# Reshaping a nanobody's interface with YneQ

The starting design was a 120-residue nanobody modelled against YneQ, a protein from Bacillota.

Starting nanobody: QVQLVESGGGLVQAGGSLRLSCAASGFTSDPLLMGWYRQAPGKQRELVAAIDLDGLPYYADFVEGRFTISRGNAKNTVYLQMNSLSVEDTAVYYCATIGPNESGRRRSYWGQGTQVTVSS

Target, possibly a single domain of YneQ: MAFGISRKELTAWKQKVKAGEVAFLTHFWLDDRFPDCNTVTKAGCIDIQKLVLWGKNYDLPPEWIDQKDGLPHFDLFGEKQKYILEQEGEWQQIERFQL

Predicted complex (target, then binder):
Amino acid sequence: MAFGISRKELTAWKQKVKAGEVAFLTHFWLDDRFPDCNTVTKAGCIDIQKLVLWGKNYDLPPEWIDQKDGLPHFDLFGEKQKYILEQEGEWQQIERFQL
Amino acid sequence: QVQLVESGGGLVQAGGSLRLSCAASGFTSDPLLMGWYRQAPGKQRELVAAIDLDGLPYYADFVEGRFTISRGNAKNTVYLQMNSLSVEDTAVYYCATIGPNESGRRRSYWGQGTQVTVSS
Repeated sequence: MAFGISRKELTAWKQKVKAGEVAFLTHFWLDDRFPDCNTVTKAGCIDIQKLVLWGKNYDLPPEWIDQKDGLPHFDLFGEKQKYILEQEGEWQQIERFQL
Repeated sequence: QVQLVESGGGLVQAGGSLRLSCAASGFTSDPLLMGWYRQAPGKQRELVAAIDLDGLPYYADFVEGRFTISRGNAKNTVYLQMNSLSVEDTAVYYCATIGPNESGRRRSYWGQGTQVTVSS
């Protein structure tokens, strides 16, 4: 279950994704089975071809793209999560979620 | 070592109120997130409310304004004021936190749970 973001933040992320930007949204995700896995970053873009090419720069296979919500995205966690956010300059999300 | 101490659960009549408390110790700095999940028999554990370090609250849709989460001045304690309770709120309520442990690793921790029972 995703939380730790406001409705305003979610709407802003969706607008960027629909505009064809590769955009990032970090949120909390807690499962008692996985105490070390408690945040996820969505990296989304409506242009699937653009998202695929972007993902290749980070060794993200295209088959990992989740399209369930009509907004194509990767779910990033672990070492790749922090690394990608650093490379993309998303320092505010890194600081806020203490990645 | 991280410890979570929950209190405030119990039996209450529909329309009544309860206040849950959770105190965390053993984190090397204030927990990044504190909150409450609940689990009714035969259902999956679900978020009720959470509050971050800046005091920004997050509520599940089913809360519908009935509950208020707050964080104590020390930032290692979280409260859940539950008003206008109904039978559907009957569940075990778990305190959940994210914070840096003794080793500095950021991990999530769960309390043992406190039973809330709402009778009609």

Residues are numbered sequentially along each chain, not by an antibody scheme. Every structure and effect on binding described here came from calculation, with nothing measured in the laboratory.

In CDR1, binder L32 rested against target F28, F97 and Q98, and binder L33 against target F3 and F28. Binder L47 and A50 also met target F3, while Y58 in CDR2 lay along the target's N-terminal loop. Binder Y37, I98, S108 and W110 gathered around target L30. In CDR3, R105 and R107 formed salt bridges with target D36, and R106 hydrogen-bonded to target N38.

Each mutant was made from, and compared with, the best design so far, called the incumbent.

## S29->F/P31->A/G99->A/N101->D

Binder S29 and P31 in CDR1 and G99 and N101 in CDR3 had no lasting contact with the target. Replacing them left predicted binding about the same, so the starting design remained the incumbent. The new residues made no stable contacts either, which probably explains the indifference.

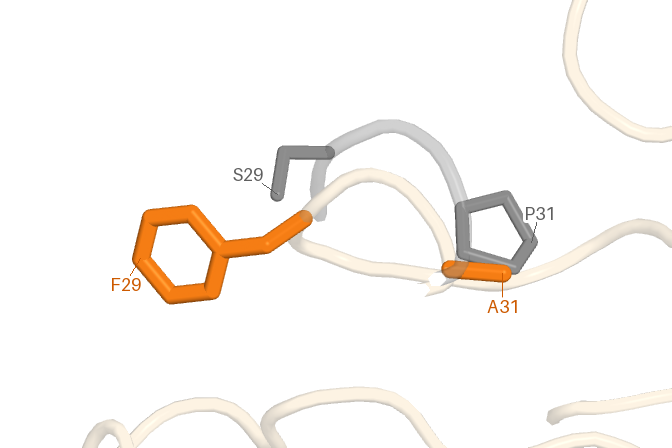
S29->F and P31->A, with the old binder overlaid on the new pose, old side chains gray and new ones orange; target residues, blue in other close-ups, are too distant to appear. Throughout, dashed lines are the polar contacts of just the one model drawn; some don't hold up in repeat predictions, and the text doesn't count them.

## Y58->D

Binder Y58 lay against target G4 and I5 and hydrogen-bonded to the G4 backbone and to R96. With aspartate, the modelled interface was about as good. The shorter side chain met target M1 and F3 instead, perhaps offsetting the loss of the ring's contacts.

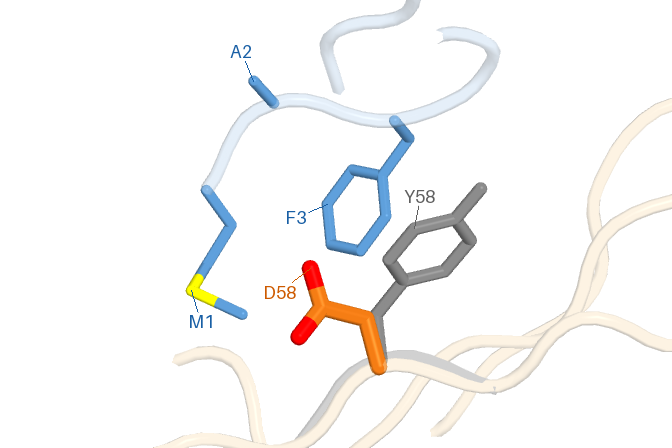
Y58->D beside target M1, A2 and F3, with the old binder overlaid on the new pose.

## L32->R

Binder L32 in CDR1 sat against target F28, F97 and Q98. The arginine mutant was predicted to bind worse. It could not be placed reliably on the target, but a reasonable inference is that a charged group suited this largely aromatic patch less well than leucine did.

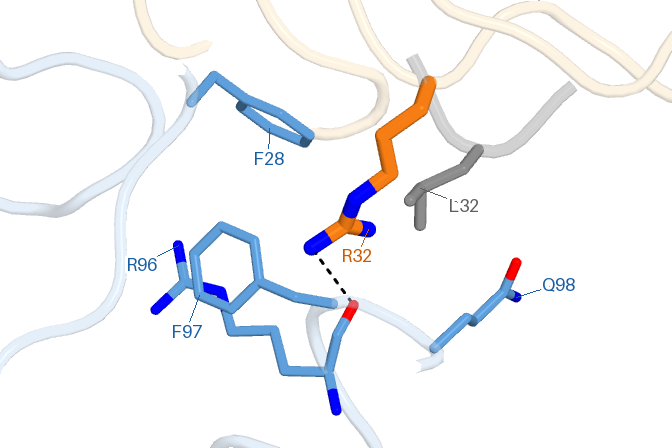
L32->R with target F28, R96, F97 and Q98.

## L56->V/R105->H/R107->L/S108->Q

Binder L56 in CDR2 grazed target R96. In CDR3, R105 and R107 paired with target D36, R107 also touched target P35, and S108 met target L30 and hydrogen-bonded to the P35 backbone. The modelled interface deteriorated, leaving no dependable pose. Removing both positive partners of D36 may have been costly, though no single substitution could be blamed.

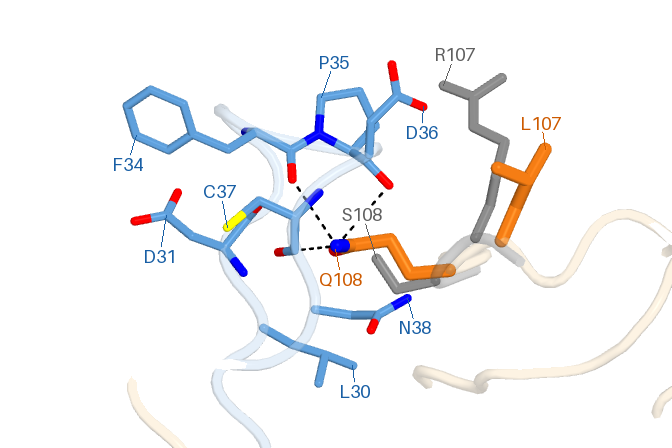
S108->Q and R107->L with target L30, P35, D36 and their neighbours.

## S108->G

This substitution removed the CDR3 serine side chain that lay by target L30 and P35. Predicted binding hardly moved. Glycine only brushed target L30 and N38, and the hydrogen bonds to P35 disappeared, suggesting that they were dispensable or offset by shifts elsewhere.

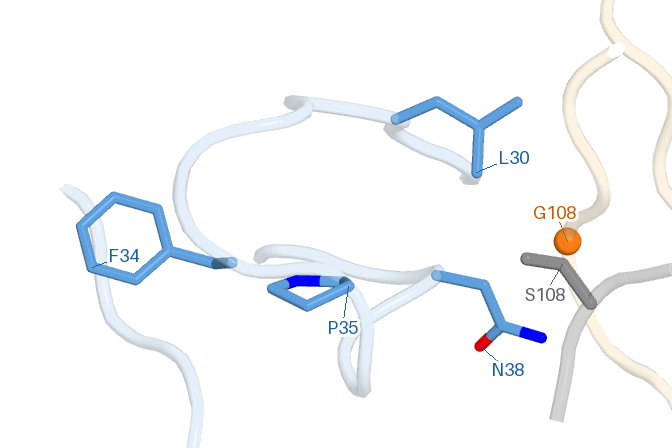
S108->G with target L30, F34, P35 and N38.

## S108->I

Here the same serine, next to target L30, became a branched hydrophobic residue. The mutant was expected to be a weaker binder, and its placement was uncertain. Branching close to the backbone may have fitted poorly, even with a leucine nearby to pack against.

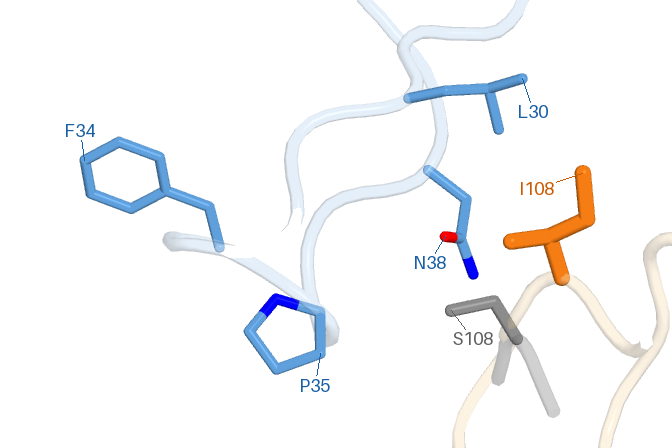
S108->I with target L30, F34, P35 and N38.

## Y58->S

Serine kept a hydroxyl at binder position 58 but lacked the ring that covered target G4 and I5. The mutant was predicted to bind about as well as the incumbent. S58 made only glancing contact with target F3, G4 and I5, while binder L56 settled against I5, possibly compensating.

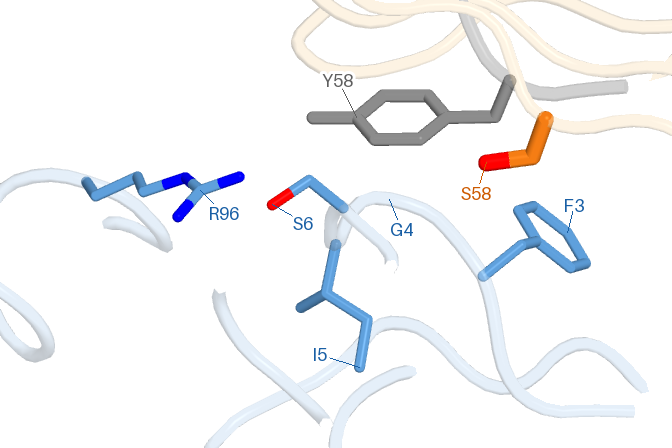
Y58->S with target F3, G4, I5, S6 and R96.

## S103->L

Binder S103 in CDR3 had no persistent partner on the target. Leucine made no appreciable difference to predicted binding. It found no partner either, so its added hydrophobic surface presumably went unused.

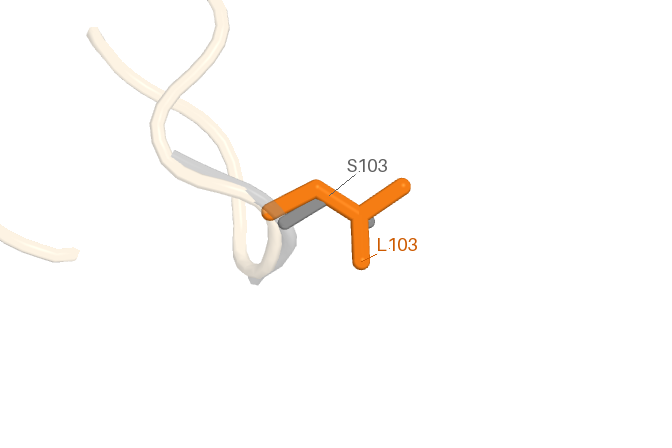
S103->L, with no target residue near enough to draw.

## S108->R

Binder S108, beside target L30 and the P35 backbone, was exchanged for a long, positive side chain. This was predicted to impair binding. No trustworthy pose emerged, although the cost of placing a charge against L30 is a plausible reason.

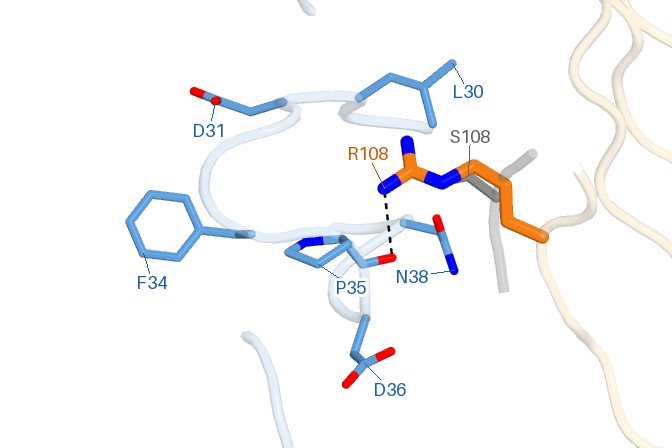
S108->R with target L30, D31, P35, D36 and nearby residues.

## Y58->L

Leucine retained hydrophobic bulk where binder Y58 had touched target G4, I5 and R96, but offered no hydroxyl. The modelled interface was neither better nor worse. Like aspartate, leucine leaned against target M1 and F3. Acidic, small polar and hydrophobic replacements had now performed alike, implying a permissive position.

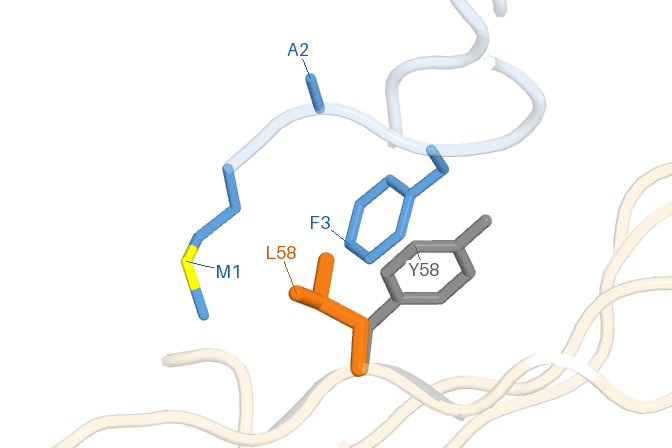
Y58->L beside target M1, A2 and F3, with the old binder overlaid on the new pose.

## R106->L

Binder R106 in CDR3 formed a hydrogen bond with target N38. With leucine there, the nanobody was predicted to bind worse and had no well-defined placement. A leucine side chain cannot hydrogen-bond, so the loss of a polar partner for N38 was a likely cause.

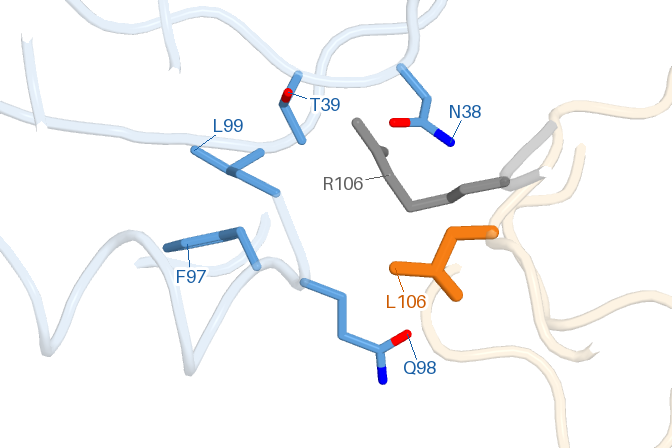
R106->L with target N38, T39, F97, Q98 and L99.

## R106->K

Lysine preserved the charge of the arginine that bonded to target N38, but with a smaller tip. The substitution was predicted to improve binding, and this mutant became the incumbent. K106 kept the bond to N38 and added one to the backbone of target F97. Its compact amino group may have fitted between these partners more comfortably than arginine's broad guanidinium.

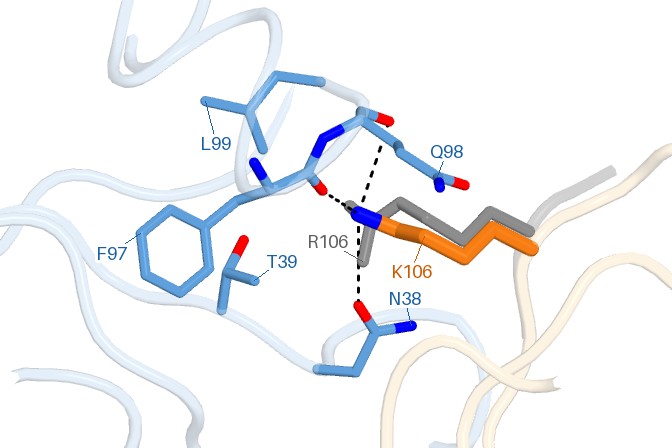
R106->K with target N38, T39, F97, Q98 and L99.

## L33->F

Binder L33 in CDR1 bridged target F3 and F28. The phenylalanine mutant was expected to be a weaker binder than the incumbent. F33 still touched F3 but lost F28, suggesting that a rigid ring matched the space between the target's aromatics less well than leucine.

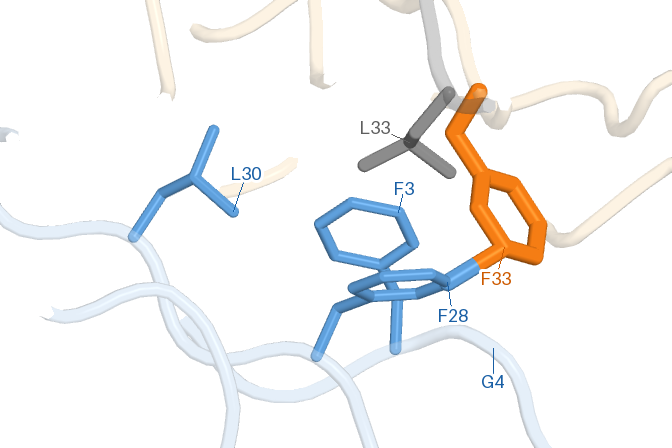
L33->F with target F3, G4, F28 and L30.

## L32->F/L33->I/R107->Y/S108->G

Binder L32 and L33 together covered target F3, F28, F97 and Q98, while binder R107 and S108 engaged target L30, P35 and D36. This mutant was predicted to bind far worse, and no reliable pose was found. Reshaping both leucines while removing a salt bridge may have disturbed separate anchors at once. S108->G alone had been neutral in the starting design, which cast suspicion on the other substitutions or on the combination.

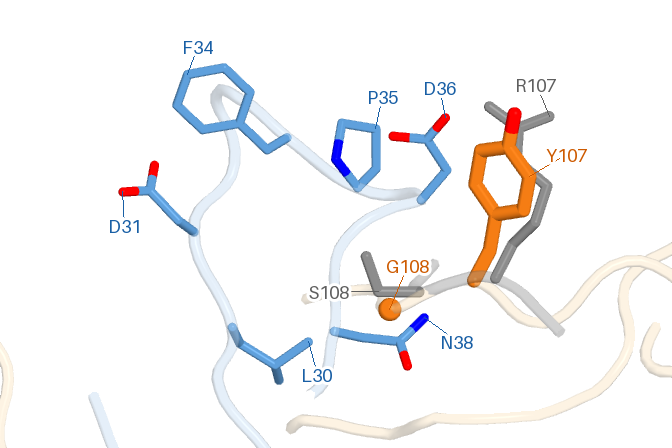
S108->G and R107->Y with target L30, P35, D36 and their neighbours.

## P31->A/P57->I/G99->A/K106->N

Binder P31, P57 and G99, one in each CDR, lacked stable target contacts, whereas K106 bonded to target N38 and the F97 backbone. Predicted binding was essentially unchanged, and the incumbent kept its lysine. N106 hydrogen-bonded to target Q98 and, through the backbone, to N38, while the other new residues stayed unengaged. One polar arrangement may have stood in for another.

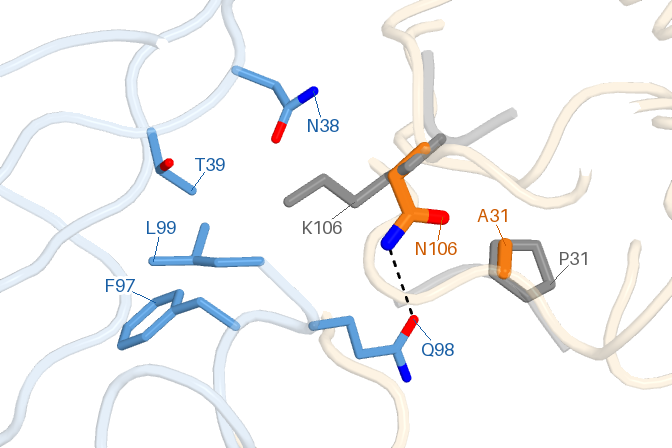
K106->N and P31->A with target N38, T39, F97, Q98 and L99.

## P100->H

Binder P100 in CDR3 made no sustained contact with the target. With histidine the modelled interface improved, and P100->H joined R106->K in the incumbent. H100 only skimmed target Q98, and binder W110 gained contact with target D31. These small changes did not clearly explain the gain, though removing proline's backbone constraint may have let the loop settle better.

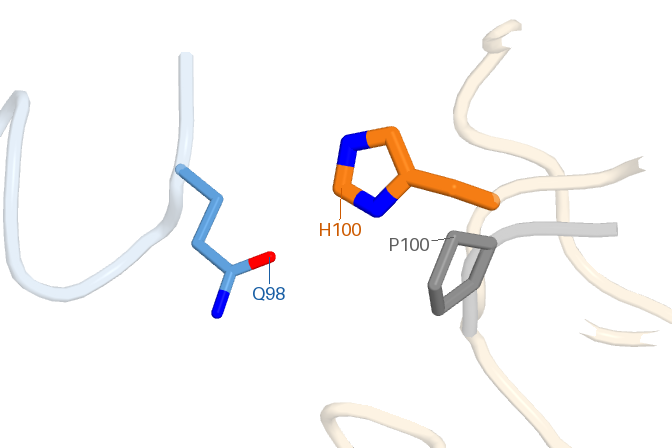
P100->H with target Q98.

## D54->G/P57->K/Y58->D/S108->W

In the incumbent's CDR2, D54 and P57 had no regular target partners, while Y58 lay against target F3, G4 and I5 and bonded to the G4 backbone. Binder S108 still met target L30 and P35. The mutant was predicted to bind better, and all four substitutions were carried forward.

W108 spread across target F3, W29, L30 and N38 and hydrogen-bonded to the W29 backbone, giving up serine's bonds to P35. Binder D58 retained the F3 contact and the G4 bond, while G54 and K57 remained unengaged. Binder L56 came to lie along target G4, I5 and S6, although binder I98, R107 and W110 lost contact with target L30, P35 and D31, respectively.

Tryptophan's flat ring, offering both a broad surface and a hydrogen-bond donor, may have suited this site in a way that isoleucine and arginine did not. It was never tested alone, however, so the gain belonged to the combination.

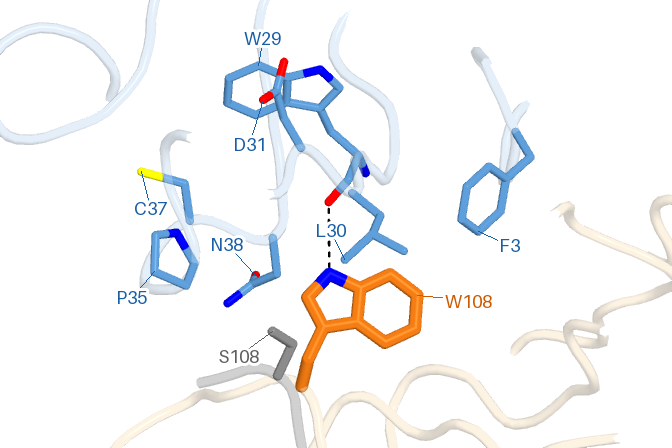
S108->W with target F3, W29, L30, N38 and nearby residues.

## The resulting design

The best design overall carried D54->G/P57->K/Y58->D/P100->H/R106->K/S108->W. It was predicted to bind far better than the starting nanobody, although its interface was modelled with only moderate confidence.

Final nanobody: QVQLVESGGGLVQAGGSLRLSCAASGFTSDPLLMGWYRQAPGKQRELVAAIDLGGLKDYADFVEGRFTISRGNAKNTVYLQMNSLSVEDTAVYYCATIGHNESGRKRWYWGQGTQVTVSS

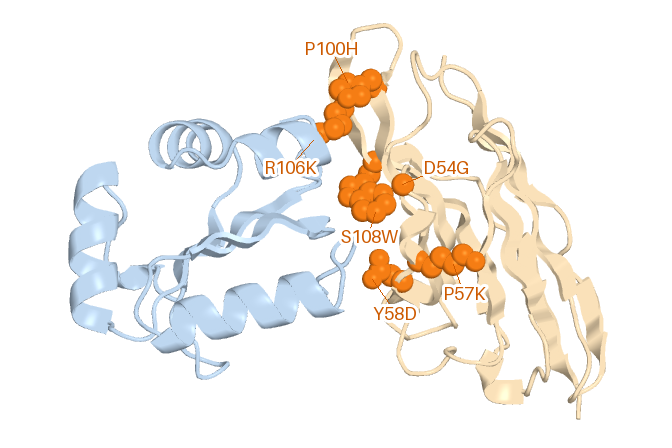
The whole final complex, with the target pale blue, the binder pale orange and side chains that differ from the start as orange spheres.

## What YneQ wanted from a binder

The predictions favored well-fitted hydrophobic cover for target F3, F28, L30 and F97. Leucines at binder positions 32 and 33 supplied much of it, supported by Y37, L47, A50, I98 and W110, which were never varied. In the best combination, W108 extended that cover and L56 lined the target's N-terminal loop.

Around this core, the predictions favored polar partners. Binder position 106 suited a hydrogen-bond donor, with lysine finally engaging target N38 and the backbones of F97 and Q98. Binder H100 ended up bonded to target Q98, and R107 kept its salt bridge to target D36. Position 58 accepted varied chemistry, and most substitutions away from the contacts made little difference.

The substitutions to avoid, on these predictions, were arginine at binder position 32, phenylalanine at 33, leucine at 106, and isoleucine or arginine at 108. Both mutants that replaced R107 also fared worse, so keeping that positive charge looked prudent, although its contribution was never isolated.